User: Which surface of the target does this minibinder cover? The target is a PepSY-like domain-containing protein from Brachyspira, possibly a single domain of it.

Target: MQLSSIPQNAQNFIKQHFANVKVTFIERDWEDIEVYLENGTQIDFFPNGDWKEVKCYGNMPATILPANVMNTIRRTYPNAAIIKIEKQFTIFEIKLNNMMELYVDNNGQLLGQKWDD

Starting binder: SMSKKEIKEELKKILKEVKELYLEVEGDKEAALRMHLITKDIRKAIKNPSEKSLEEIKEKLKELRELVEEVKKKRKQ

Folding the sequences together gives this model.
């Protein structure tokens, strides 16, 4: 499956946040579009091309999440790195390298957190 | 007893219902969080279907329906 065959907004997302990283593989899982990058990053998109999940080892771009959501994460765990982000229904789920999961709304309100053991 | 295929199809129907319920109560933060969490459970169950996981998800769906009705009732006041 070629990059040009996925929705334009998904293509733009990859160009905007992962400009210097080549796409190695694209496939469609029953509902989702799964994109694999050469650095091991995986990006899942909803069928309409909106981003659903980003798993990124080492260098999660700071520009994907809204600034207010990023501020909440940094206030809560200022020294932890983000390794996975996921969204649906205006809820952001953030997995940190300290094994915590945070749930933040689109206004930056922390709704909850749990240890992901 | 249900086959793996039948369980997957039921889970997909439940996922569709959750998406429809979301539209009924847009803006409610508690409902949105519950819908996010049940959707994550549904997607996990589709990858490894079992009657136990389907039963657990049906129970969560029942609770979600009750929450949606409470939100709708409060909005009408």
């Amino acid at each position: 499956m070629q990059l040009s065959s996925i929705p334009q907004n998904a293509q733009n997302f990859i160009k905007q946040h992962f400009a210097n990283v080549k796409v190695t593989f694209i496939e469609r899982d029953w509902e989702d579009i799964e994109v694999y990058l050469e650095n091991g990053t995986q990006i899942d998109f909803f069928p309409n091309g909106d981003w659903k999940e980003v798993k990124c080892y080492g260098n999660m771009p700071a520009t994907i999440l809204p600034a207010n959501v990023m501020n909440t994460i940094r206030r809560t765990y200022p020294n932890a790195a983000i390794i996975k982000i996921e969204k649906q229904f205006t809820i952001f789920e953030i997995k940190l390298n300290n094994m915590m999961e945070l749930y933040v709304d689109n206004n930056g309100q922390l709704l909850g957190q749990k240890w992901d053991d | 007893s249900m086959s793996k295929k039948e369980i997957k199809e039921e889970l997909k129907k439940i996922l569709k219902e959750v998406k429809e319920l979301y539209l009924e109560v847009e803006g409610d933060k508690e409902a949105a969080l519950r819908m996010h969490l049940i959707t994550k459970d549904i997607r996990k169950a589709i990858k490894n279907p079992s009657e136990k996981s389907l039963e657990e998800i049906k129970e969560k769906l029942k609770e979600l329906r009750e929450l949606v009705e409470e939100v709708k009732k409060k909005r009408k006041q």

Model: Two binder helices lie across the target's strands, around Ile91, Glu93 and Tyr103, and reach the loops carrying its Trp30 and Phe89. All structures and binding effects discussed here are computed, not measured. Each variant is compared with the parent, the best design so far.

User: The binder's His36, in the second helix, touches the target's Ile91 and hydrogen-bonds to its Glu93. What does H36P do?

Model: It is predicted to be severely damaging, and no reliable binding pose emerges. Proline lacks a backbone amide hydrogen and probably disrupts the helix.

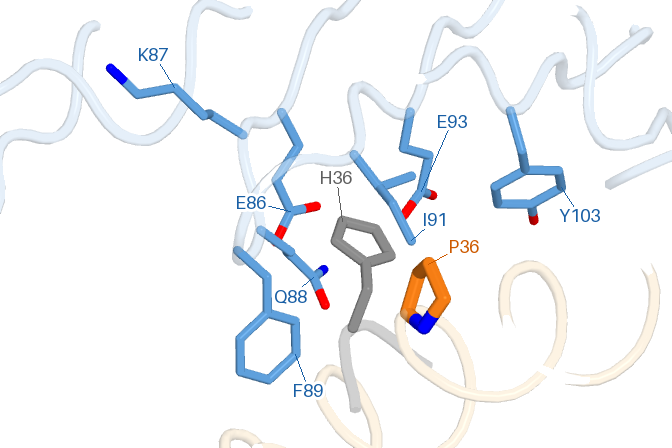
H36P, with the old side chain gray, the new one orange, and target residues including Ile91 and Glu93 blue. Only one of the repeated predictions is pictured each time, with dashes for its possible hydrogen bonds; the text counts only contacts that most of the models share.

User: What about L33I, where the binder's leucine rests against the target's Tyr103?

Model: Predicted affinity decreases sharply. Isoleucine meets the target's Leu111 instead of Tyr103. Its branch next to the backbone may fit this helical position poorly.

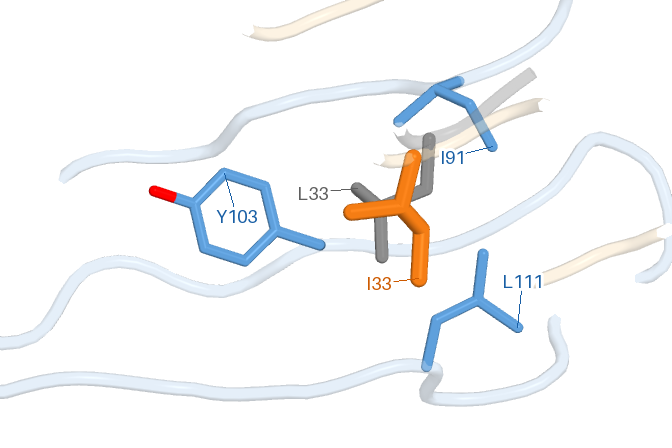
L33I beside the target's Ile91, Tyr103 and Leu111.

User: Val18, in the binder's first helix, contacts the target's Phe89. How does V18I fare?

Model: It is predicted to be tolerated, with no clear gain, so the parent stays. Isoleucine keeps the same contact, and its extra carbon apparently adds little.

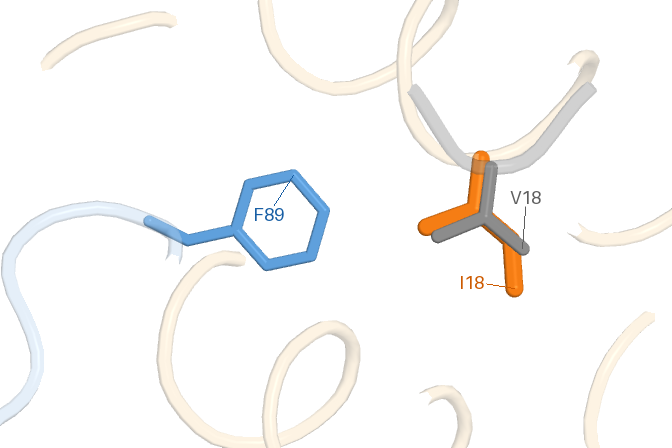
V18I next to the target's Phe89.

User: And L15V? That binder leucine lies against the target's Trp30.

Model: This variant is expected to be a much weaker binder, with no trustworthy pose. Valine is shorter and less suited to helices, so it may fail to reach the tryptophan or to support the binder's fold.

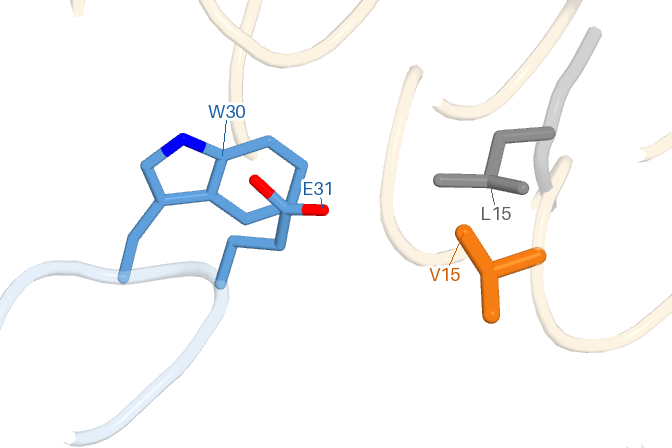
L15V with the target's Trp30 and Glu31.

User: The binder's Thr39 only grazes the target's Gln88 and Phe89. What happens with T39D?

Model: The replacement is predicted to be harmful. Aspartate contacts both residues and hydrogen-bonds to Gln88, but that may not repay the cost of stripping water from a charge beside an aromatic ring.

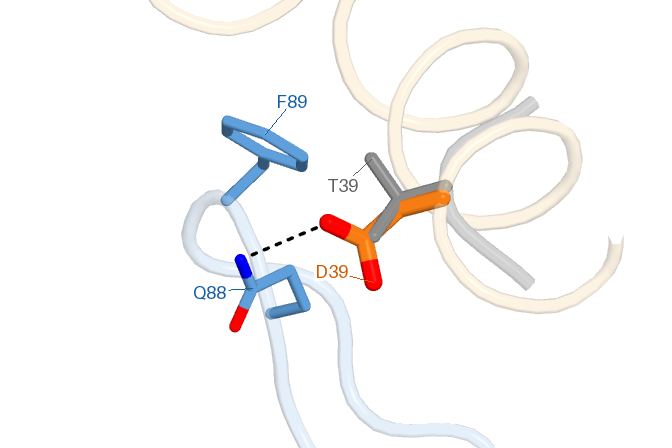
T39D near the target's Gln88 and Phe89.

User: What does H36F do to the binder histidine that meets the target's Ile91 and Glu93?

Model: It is predicted to be advantageous, and this variant becomes the parent. Phenylalanine gives up the hydrogen bond but spreads over the target's Glu86, Lys87, Gln88, Ile91, Glu93 and Tyr103. The larger nonpolar ring probably covers this patch better, including the carbon portions of its polar residues.

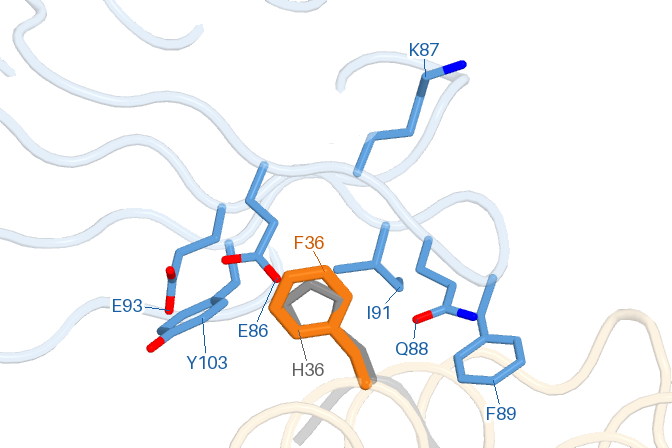
H36F among target residues including Glu86, Gln88, Ile91, Glu93 and Tyr103.

User: In this parent, the binder's Arg43 forms a salt bridge with the target's Glu31, hydrogen-bonds to its Gln88 and lies against its like-charged Lys52. What about R43F?

Model: Predicted affinity decreases. The ring touches the target's Phe46 and Gln88, but the pose shifts, and the binder's Leu15, Val18 and Lys19 lose contacts. Giving up arginine's polar bonds probably outweighs any relief from charge repulsion.

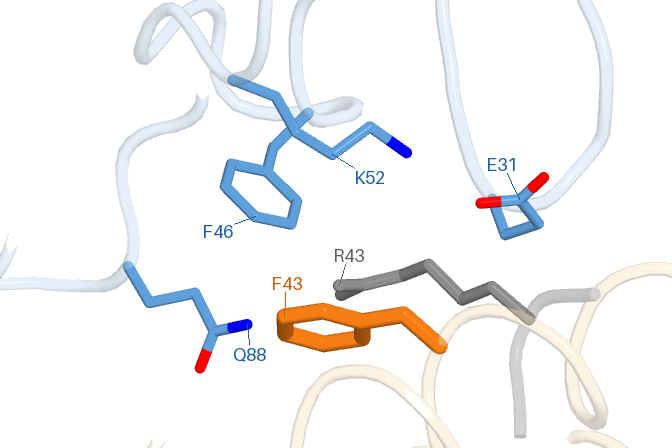
R43F with the target's Glu31, Phe46, Lys52 and Gln88.

User: The binder's Tyr22 leans on the target's Phe89. How does Y22F compare?

Model: It is expected to be a weaker binder. The ring still meets Phe89, and the contacts do not explain why removing the hydroxyl matters.

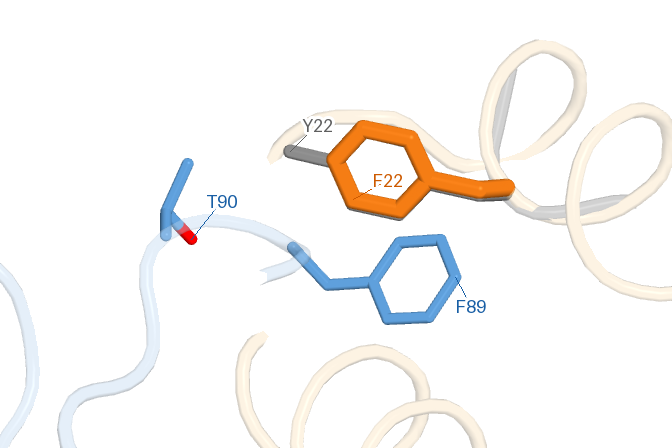
Y22F beside the target's Phe89 and Thr90.

User: Suppose L33I is made with the binder's Phe36 in place, the leucine still touching the target's Tyr103?

Model: It is again predicted to be very damaging. Isoleucine now reaches both Tyr103 and Leu111 on the target, yet the binder's first helix loses contacts with the target's Trp30, Glu31 and Phe89. Losing Tyr103 therefore cannot be the whole explanation; the branched shape may change how the helices sit.

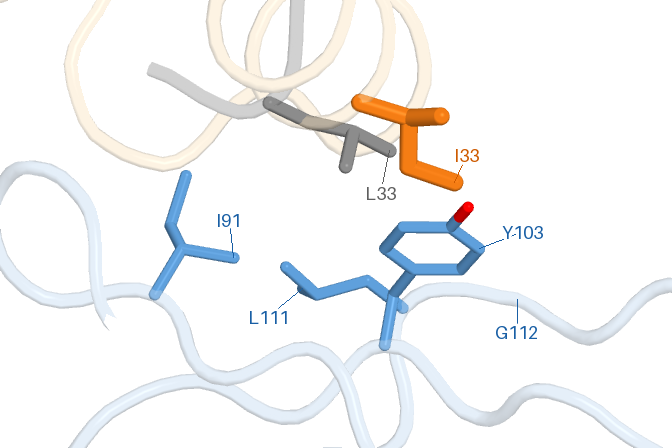
L33I with the target's Ile91, Tyr103, Leu111 and Gly112.

User: The binder's Phe36 covers the target patch around Ile91, Glu93 and Tyr103. What does F36Y change?

Model: It is predicted to be harmless but no real improvement, so phenylalanine stays. Tyrosine keeps the ring contacts and hydrogen-bonds to the target's Glu93, while the binder's Lys40 fits less closely against that glutamate. The six-membered ring seems to be what counts.

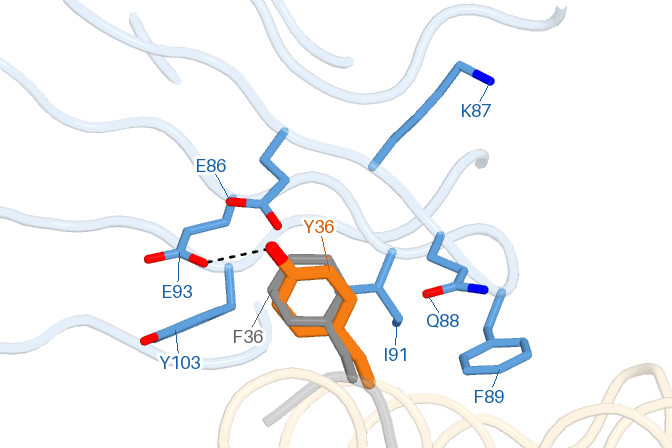
F36Y amid target residues including Ile91, Glu93 and Tyr103.

User: And A32I, where the binder's alanine faces the target's Ile91?

Model: Predicted affinity decreases steeply. Isoleucine still touches Ile91, but the pose moves, separating the binder's Leu15 from the target's Trp30 and breaking the salt bridge from binder Lys19 to target Glu31. There is probably too little room for the added bulk.

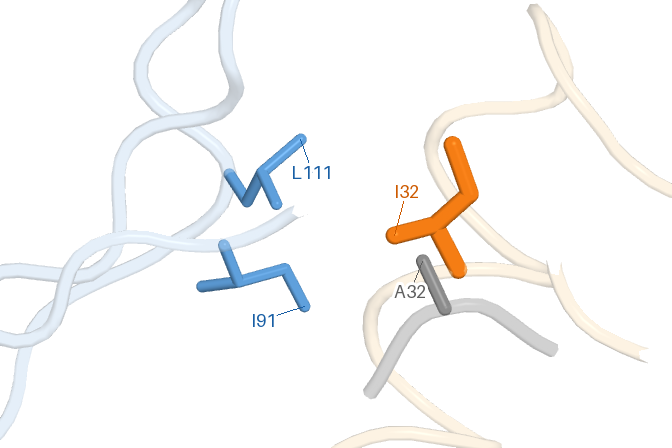
A32I near the target's Ile91 and Leu111, with the old binder laid onto the new pose.

User: The binder's Lys12 runs alongside the target's Trp30. What is the effect of K12R?

Model: That replacement is predicted to be harmful. Arginine keeps the tryptophan contact. Elsewhere, the binder's Lys47 gains a salt bridge to the target's Asp29, while binder Arg43 loses its bridge to target Glu31. This may be a poor trade, though the cause is uncertain.

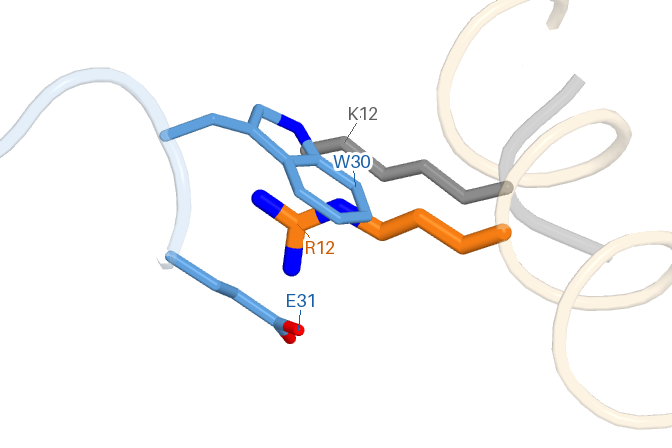
K12R with the target's Trp30 and Glu31.

User: What about R43K, at the binder arginine bonded to the target's Glu31 and Gln88?

Model: The variant is expected to be a weaker binder. Lysine makes neither bond yet remains near the target's positive Lys52. Charge alone seems insufficient without arginine's reach and broad hydrogen-bonding tip.

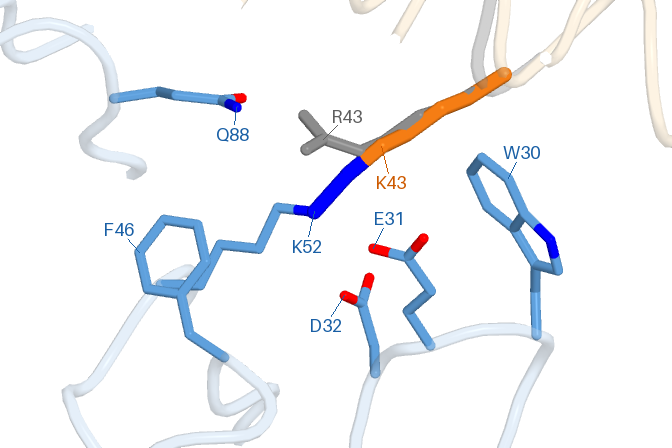
R43K among target residues including Glu31, Lys52 and Gln88.

User: And R43N, replacing that same link to the target's Glu31 and Gln88?

Model: Here too, predicted affinity decreases. Asparagine only brushes the target's Trp30 and Lys52, and is probably too short to make arginine's bonds.

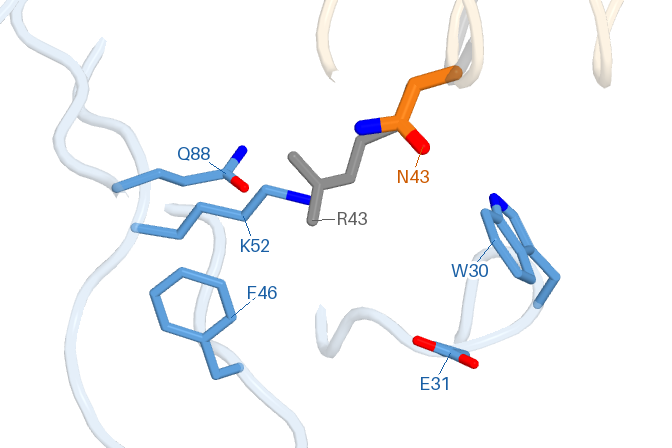
R43N with target residues including Trp30, Glu31, Lys52 and Gln88.

User: The binder's Lys40 forms salt bridges with the target's Glu86 and Glu93, close to its Lys84. How does K40Y do?

Model: It is predicted to be highly damaging. Tyrosine hardly reaches Glu86, and the salt bridges are gone. These acidic residues appear to need a positive partner, despite the lysine nearby.

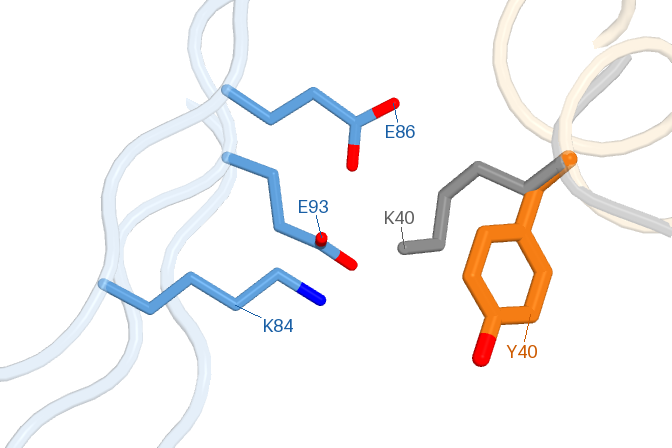
K40Y near the target's Lys84, Glu86 and Glu93.

User: What does L33F do, at the binder leucine touching the target's Tyr103?

Model: It is predicted to be helpful, and is carried forward. Phenylalanine contacts the target's Ile91, Tyr103 and Leu111, while the binder's Lys29 trades a salt bridge with target Asp105 for a hydrogen bond to target Asn106. The flat ring probably spans this hydrophobic patch without isoleucine's crowding near the backbone.

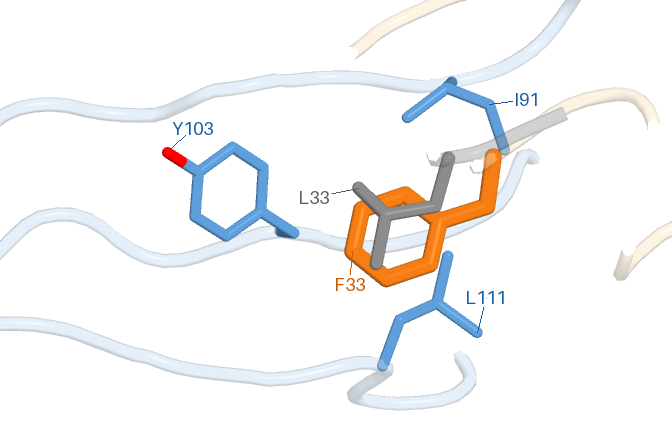
L33F beside the target's Ile91, Tyr103 and Leu111.

User: Which design is best overall?

Model: The one carrying L33F/H36F. It is expected to be a much stronger binder than the starting design, and its interface is predicted with confidence.

Final binder: SMSKKEIKEELKKILKEVKELYLEVEGDKEAAFRMFLITKDIRKAIKNPSEKSLEEIKEKLKELRELVEEVKKKRKQ

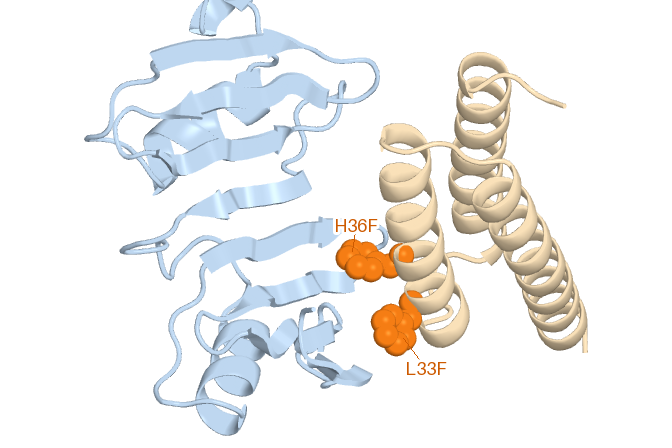
The final complex, with the target pale blue, the binder pale orange and the side chains that differ from the start as orange spheres.

User: So what does this target want from a binder?

Model: The predictions favor aromatic rings over the target's Ile91 and Tyr103: phenylalanine at binder position 33, and phenylalanine or tyrosine at 36, with a small alanine at 32. They favor the binder's Lys40 for the target's Glu86 and Glu93, and its Arg43 for the target's Glu31 and Gln88. In the first helix, they favor Lys12 and Leu15 against the target's Trp30, and Tyr22 with valine or isoleucine at 18 against its Phe89.

They disfavor proline at binder position 36, isoleucine at 32 or 33, valine at 15, aspartate at 39, and swapping the positive side chains at 40 and 43 for rings. Even the conservative K12R, Y22F and R43K lower predicted affinity, so the exact side chain appears to matter as well as its chemical class.